The starting design was a helical minibinder set against the pentacotripeptide-repeat region of a PRORP domain-containing protein from fabids.

Target: MKGLIPSPQAYNPVLQSLFKRKRTTEAMRLFREMMEKGDPPDSITYKIVLRGLCNGGGPIGEAVDFAVEMMEKGYLPEFSSFSMLAEGLQALSMEDTLINLVDMVMEKANLSDSEVSMISGFLKIRKYQDALANLGSILNREKPRKSYWQR

Starting design: SRIEELIYLLKITEDEEVFLAILDEALEVNAEVENKDLKLQYFAAIVDNYEEFEKKQAEKRAQ

Here is the predicted structure of the unmutated complex.
Amino acid sequence: MKGLIPSPQAYNPVLQSLFKRKRTTEAMRLFREMMEKGDPPDSITYKIVLRGLCNGGGPIGEAVDFAVEMMEKGYLPEFSSFSMLAEGLQALSMEDTLINLVDMVMEKANLSDSEVSMISGFLKIRKYQDALANLGSILNREKPRKSYWQR
Amino acid sequence: SRIEELIYLLKITEDEEVFLAILDEALEVNAEVENKDLKLQYFAAIVDNYEEFEKKQAEKRAQ
Repeated sequence: MKGLIPSPQAYNPVLQSLFKRKRTTEAMRLFREMMEKGDPPDSITYKIVLRGLCNGGGPIGEAVDFAVEMMEKGYLPEFSSFSMLAEGLQALSMEDTLINLVDMVMEKANLSDSEVSMISGFLKIRKYQDALANLGSILNREKPRKSYWQR
Repeated sequence: SRIEELIYLLKITEDEEVFLAILDEALEVNAEVENKDLKLQYFAAIVDNYEEFEKKQAEKRAQ
């Protein structure tokens, strides 16, 4: 290193390697060090960390807390990682946590009022899988699947 | 209309299993409504009826 603060281009492959090797504690320590050194994590960094926490077999609460943190920083989770987290929350009957995370995603993704009404309506009637499927359709507009409103 | 008939049935149905079956049918029929303003209005009515049904069920349990 030429005495410069390393960029996300340098950190991201190392973070990904540590998560692949199940070195989650070391990966998180490196991420926190990156946060402190003044070269801020980018969207790819946050996606690597959330993906690693979701795949790592650790406590679901750590992945939930990180998803909240990244959204508070203005970064939207990949839907595949969010969907995995949502399935875990459903399996554990943590519906209030699931609803809160969906609300945060809708806010950060700047969904229209009608889109929010649709997703929220499905949540209110406990159609959680329908809510998630429609959210996924809205967020992945290149995907061929249509949302409830678009049918 | 069929969607309006299903919404009426939601309002008067007391049996939970029957209610949920009608709810599922109403959601499917409403998905095919072409007028988006009507689709939104009917969807909101479906949700309102579900919430009213849950309130009635909670009141029964409290007795």

All structures and changes in binding described here came from prediction, with nothing measured at the bench.

The binder sat on its second and third helices. From helix 3, F43 lay among the target's M118, G121, F122, Y148 and W149, while V47 and Y50 covered the target's K124 and I125. Binder K39 and L40 leaned on the target's W149. From helix 2, L27 rested on the target's F122 and I125, N30 and A31 hydrogen-bonded to its Y148, and D24 formed a salt bridge with its K127. Each step made one substitution in the template, the best design up to that point.

## Step 1: L38→K

L38→K came out behind in the prediction. This helix 3 leucine had no steady contact with the target, yet the lysine variant could not be placed with confidence. The leucine may have supported the binder's own fold, but the contacts gave no explanation.

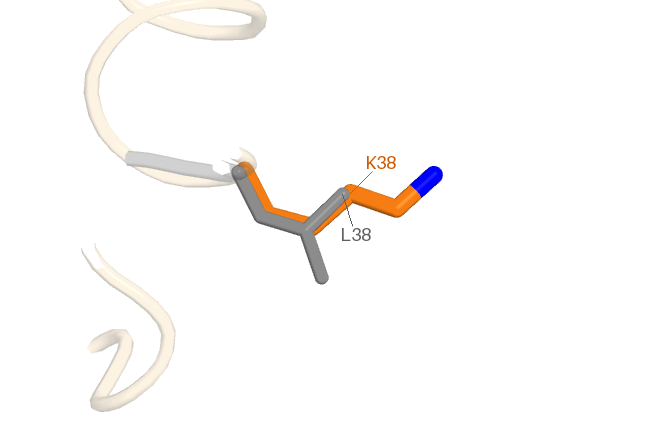
L38→K, with no target residue near enough to draw; close-ups show the old side chain in gray, the new in orange and target residues in blue. In every panel, a dashed line is a polar contact in that particular model; the text follows the consensus of the predictions, so the two can differ.

## Step 2: D24→P

With D24→P, the design was a poorer predicted binder. The aspartate had paired with the target's K127, and without it the binding pose was uncertain. Proline has no charge to offer a lysine, and it may also have distorted helix 2.

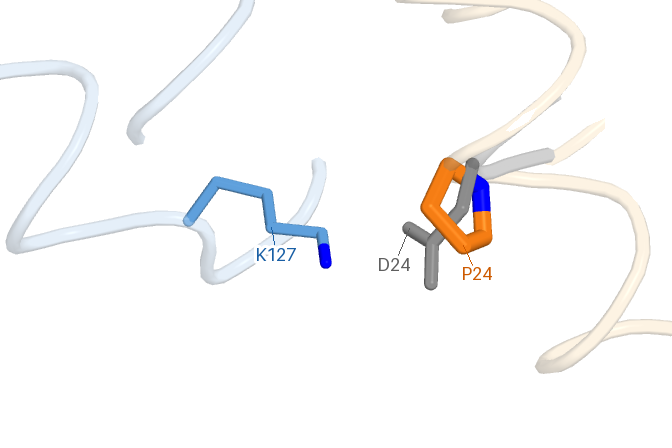
D24→P beside the target's K127.

## Step 3: Y50→K

Y50→K was predicted to weaken binding severely. The tyrosine on helix 3 had lain against the target's K124 and I125, and no reliable pose emerged for the variant. Losing the broad ring probably hurt, as might bringing a positive charge near K124.

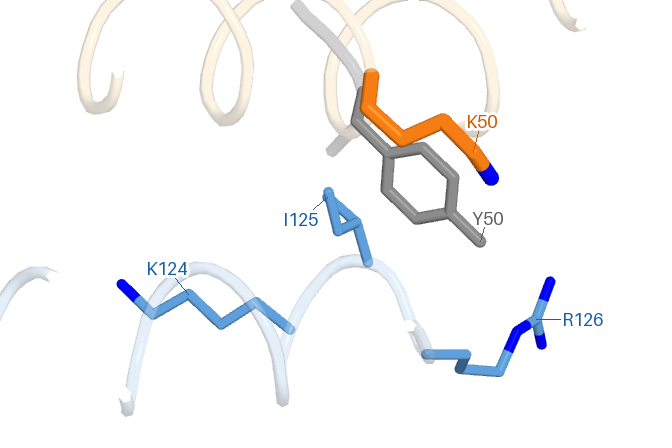
Y50→K with the target's K124, I125 and R126.

## Step 4: Y50→D

The opposite charge, Y50→D, also fell far behind in the prediction, again with an uncertain pose. Aspartate could in principle complement the target's K124, but it is too short and polar to cover I125. Together, the two variants suggested that the ring's packing mattered more than either charge.

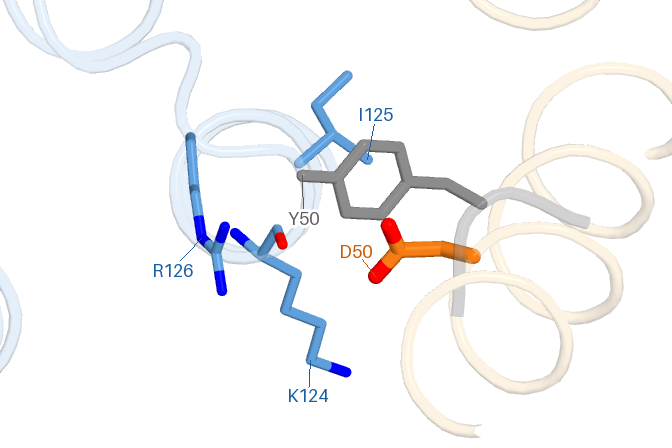
Y50→D, laid onto the earlier design's pose, with the target's K124, I125 and R126.

## Step 5: F43→I

F43→I gave a much poorer predicted binder. The phenylalanine had reached the target's M118, G121, F122, Y148 and W149, whereas the isoleucine variant found no dependable position. Isoleucine is hydrophobic too, but being shorter and branched near the backbone, it probably could not fill this aromatic-lined space.

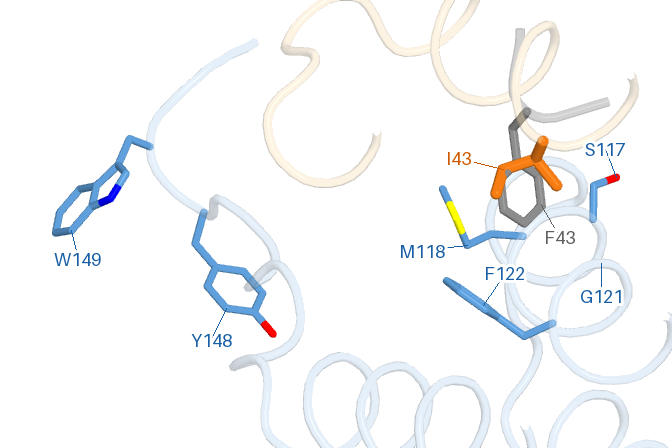
F43→I among the target's S117, M118, G121, F122, Y148 and W149.

## Step 6: E5→R

E5→R was predicted to boost binding greatly, and the variant became the template. Neither side chain at this helix 1 position made steady contact with the target, so the interface did not account for the gain. Reversing the charge may have altered interactions within the binder.

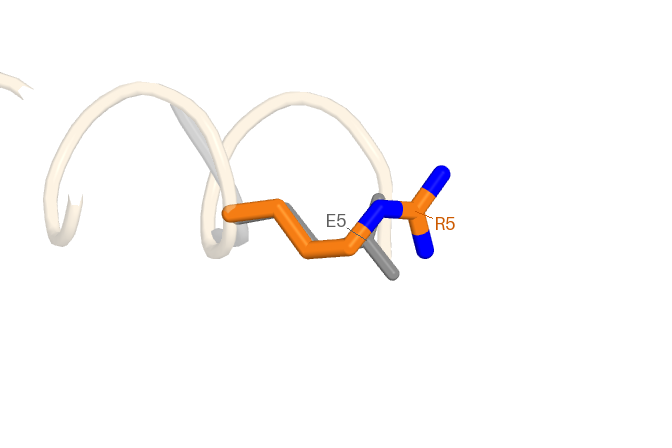
E5→R, with no target residue close enough to be shown.

## Step 7: V18→E

V18→E came out ahead in the prediction and was carried forward alongside R5. This helix 2 position stayed clear of the target before and after, although binder A31 gained packing against the target's R151. Glutamate suits a helix better than valine does, so an indirect effect on helix 2 was plausible.

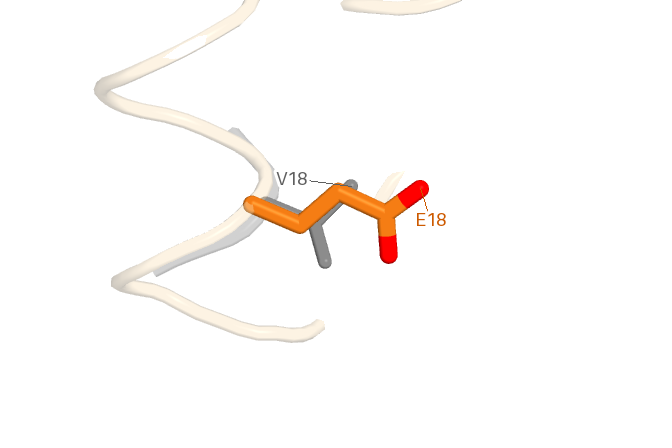
V18→E, with no target residue within drawing range.

## Step 8: F43→L

F43→L was predicted to diminish binding. Of the phenylalanine's partners on the target, leucine kept only M118, letting go of G121, F122, Y148 and W149. Binder L40 newly touched the target's S114, evidently too little to compensate. As with isoleucine, an aliphatic side chain seemed a poor stand-in for the flat ring.

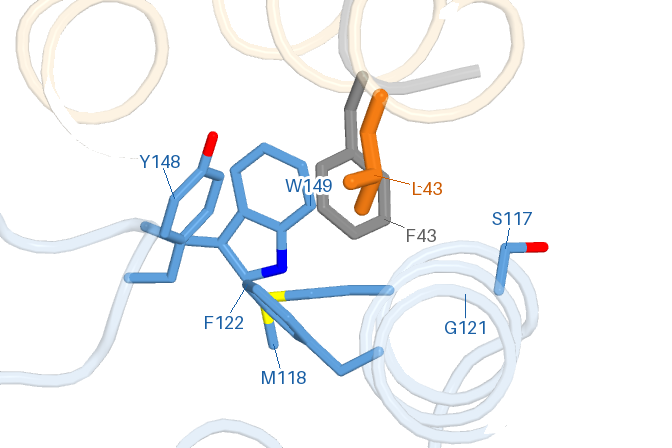
F43→L with the target's S117, M118, G121, F122, Y148 and W149.

## Step 9: K39→Y

K39→Y left predicted binding about the same, so the template kept its lysine. That helix 3 side chain had hydrogen-bonded to the backbone of the target's Y148 and lain against Y148 and W149; tyrosine rested on M118 instead. Binder L27 lost its contact with F122, and both L27 and N30 lost hydrogen bonds to Y148. The new packing may have offset these losses.

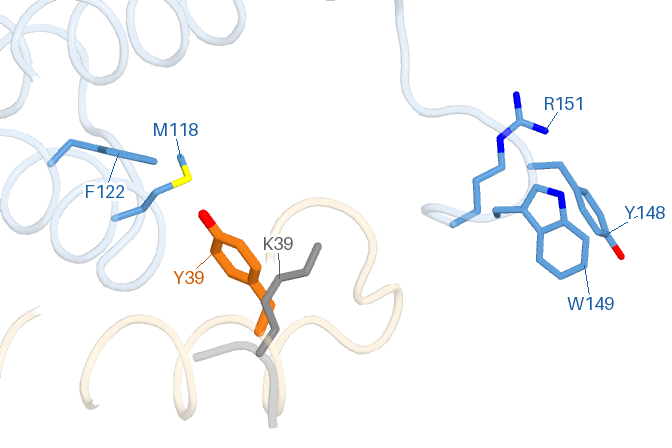
K39→Y near the target's M118, F122, Y148, W149 and R151.

## Step 10: L27→T

The prediction put L27→T behind the template. Threonine kept this helix 2 position's backbone hydrogen bond to the target's Y148 and its packing on K127, but no longer reached F122 or I125. Binder L23 picked up the target's I125 and K127, and Y50 hydrogen-bonded to R126. These gains apparently could not replace leucine's cover of the hydrophobic patch.

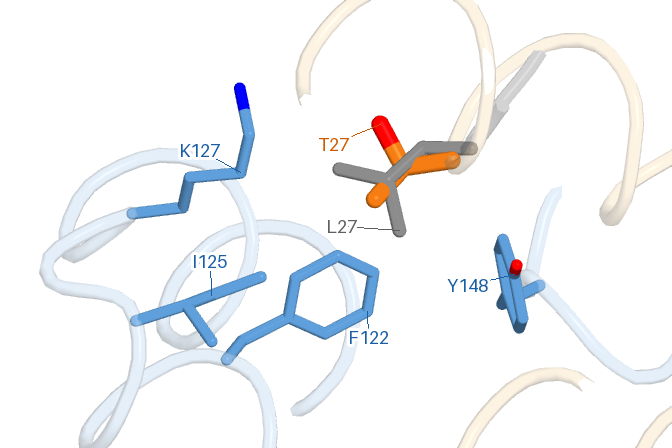
L27→T with the target's F122, I125, K127 and Y148.

## Step 11: D24→W

D24→W was predicted to be very harmful. Tryptophan still lay against the target's K127, but the salt bridge was gone. Since proline had also removed the charge and fallen behind, the likely lesson was that K127 needed an acidic partner, for which bulk was no substitute.

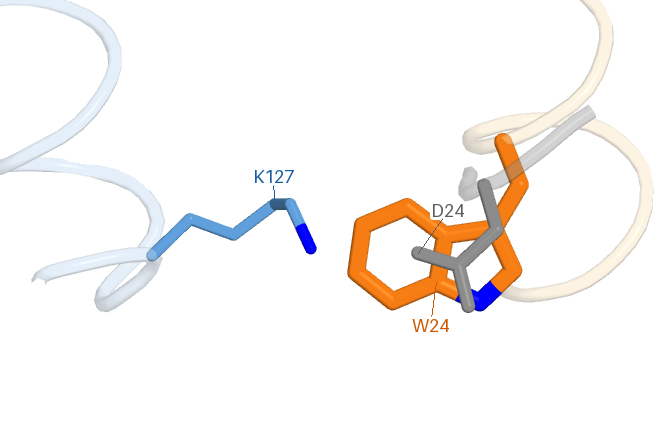
D24→W next to the target's K127.

## Step 12: E51→K

Predicted binding weakened sharply with E51→K. The glutamate on helix 3 had only grazed the target's K124, and the substitution put another positive charge close to that lysine. Repulsion was the probable cause: charges act over a distance, so even a marginal position can matter.

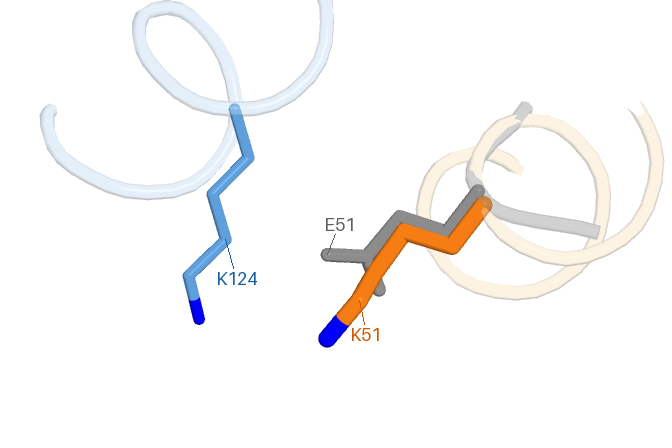
E51→K and the target's K124.

## Step 13: K39→P

K39→P made for a poorer predicted binder. Proline still touched the target's W149 but gave up the lysine's packing and hydrogen bond at Y148, and binder A31 lost its backbone hydrogen bond to Y148 too. Tyrosine had shed the lysine's contacts at little predicted cost, so the trouble may have been proline's strain on helix 3, with no new packing to offset it.

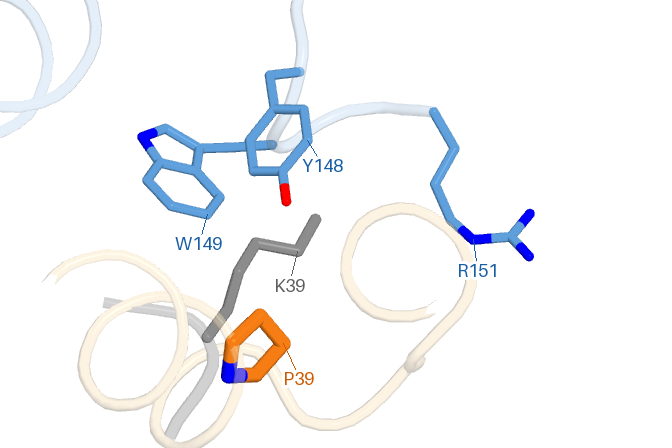
K39→P with the target's Y148, W149 and R151.

## Step 14: V47→A

V47→A came out far behind in the prediction. The valine on helix 3 had fitted against the target's G121, K124 and I125, and the alanine variant had no trustworthy pose. Because glycine offers no side chain, trimming the valine opposite it probably left a gap between the helices.

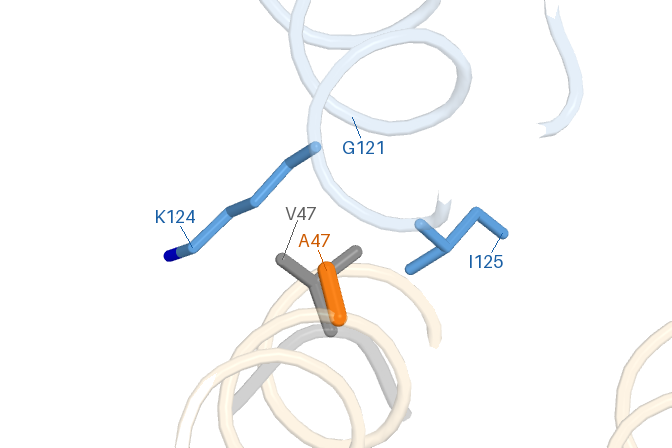
V47→A facing the target's G121, K124 and I125.

## Step 15: L40→I

L40→I was predicted to strengthen binding, and it joined R5 and E18 in the template. Isoleucine rested on the target's W149 as leucine had. Around it, binder K36 gained packing on W149, while K39 stopped packing on Y148. The different branching may have settled this end of helix 3 more snugly around the tryptophan.

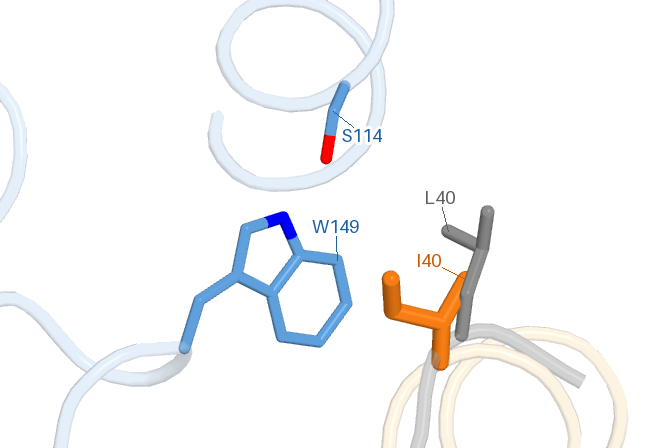
L40→I with the target's S114 and W149.

## Step 16: Y50→H

Y50→H was predicted to be harmful. In this template the tyrosine spanned the target's K124, I125 and R126, whereas histidine reached only I125. With the lysine and aspartate results, this suggested that the site needed a large ring to cover both I125 and the nonpolar stems of its basic neighbours.

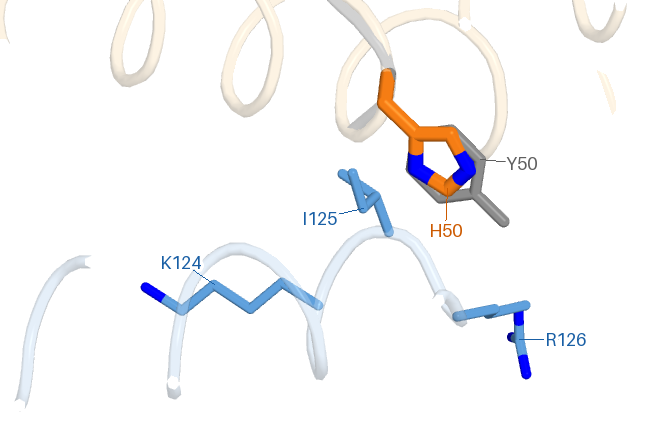
Y50→H with the target's K124, I125 and R126.

## The final design

The best design carried E5→R, V18→E and L40→I. It was a far better predicted binder than the start, with a confidently modelled interface.

Final design: SRIERLIYLLKITEDEEEFLAILDEALEVNAEVENKDLKIQYFAAIVDNYEEFEKKQAEKRAQ

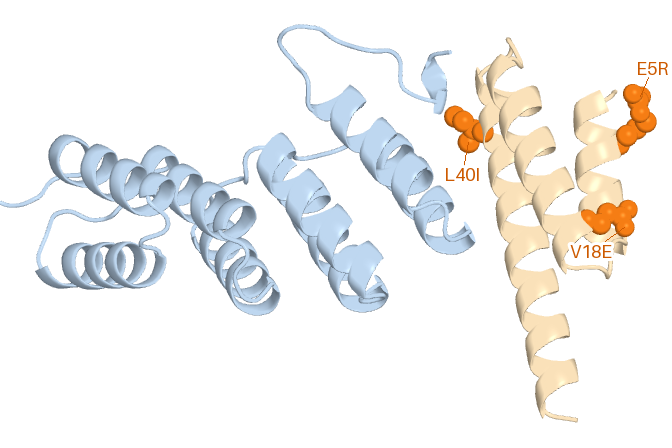
The final complex, with the target in pale blue, the binder in pale orange and side chains that differ from the start as orange spheres.

## What the target wants

The predictions favored a hydrophobic stripe along binder helix 3: phenylalanine at 43 amid the target's M118, F122, Y148 and W149, valine at 47 against G121, and tyrosine at 50 across K124, I125 and R126. On helix 2, leucine at 27 covered the target's F122 and I125, while L27, N30 and A31 hydrogen-bonded to Y148. Beside the target's W149, isoleucine was preferred to leucine at 40, with lysines at 36 and 39 bonding to the target backbone, though 39 also tolerated tyrosine.

At the basic rim, they favored acids: D24 opposite the target's K127 and E51 near its K124. Away from the interface, R5, E18 and L38 were preferred for reasons the contacts did not reveal. The predictions argued against smaller side chains at 27, 43, 47 and 50, either charge at 50, proline in the contacting helices, and a positive charge beside the target's K124.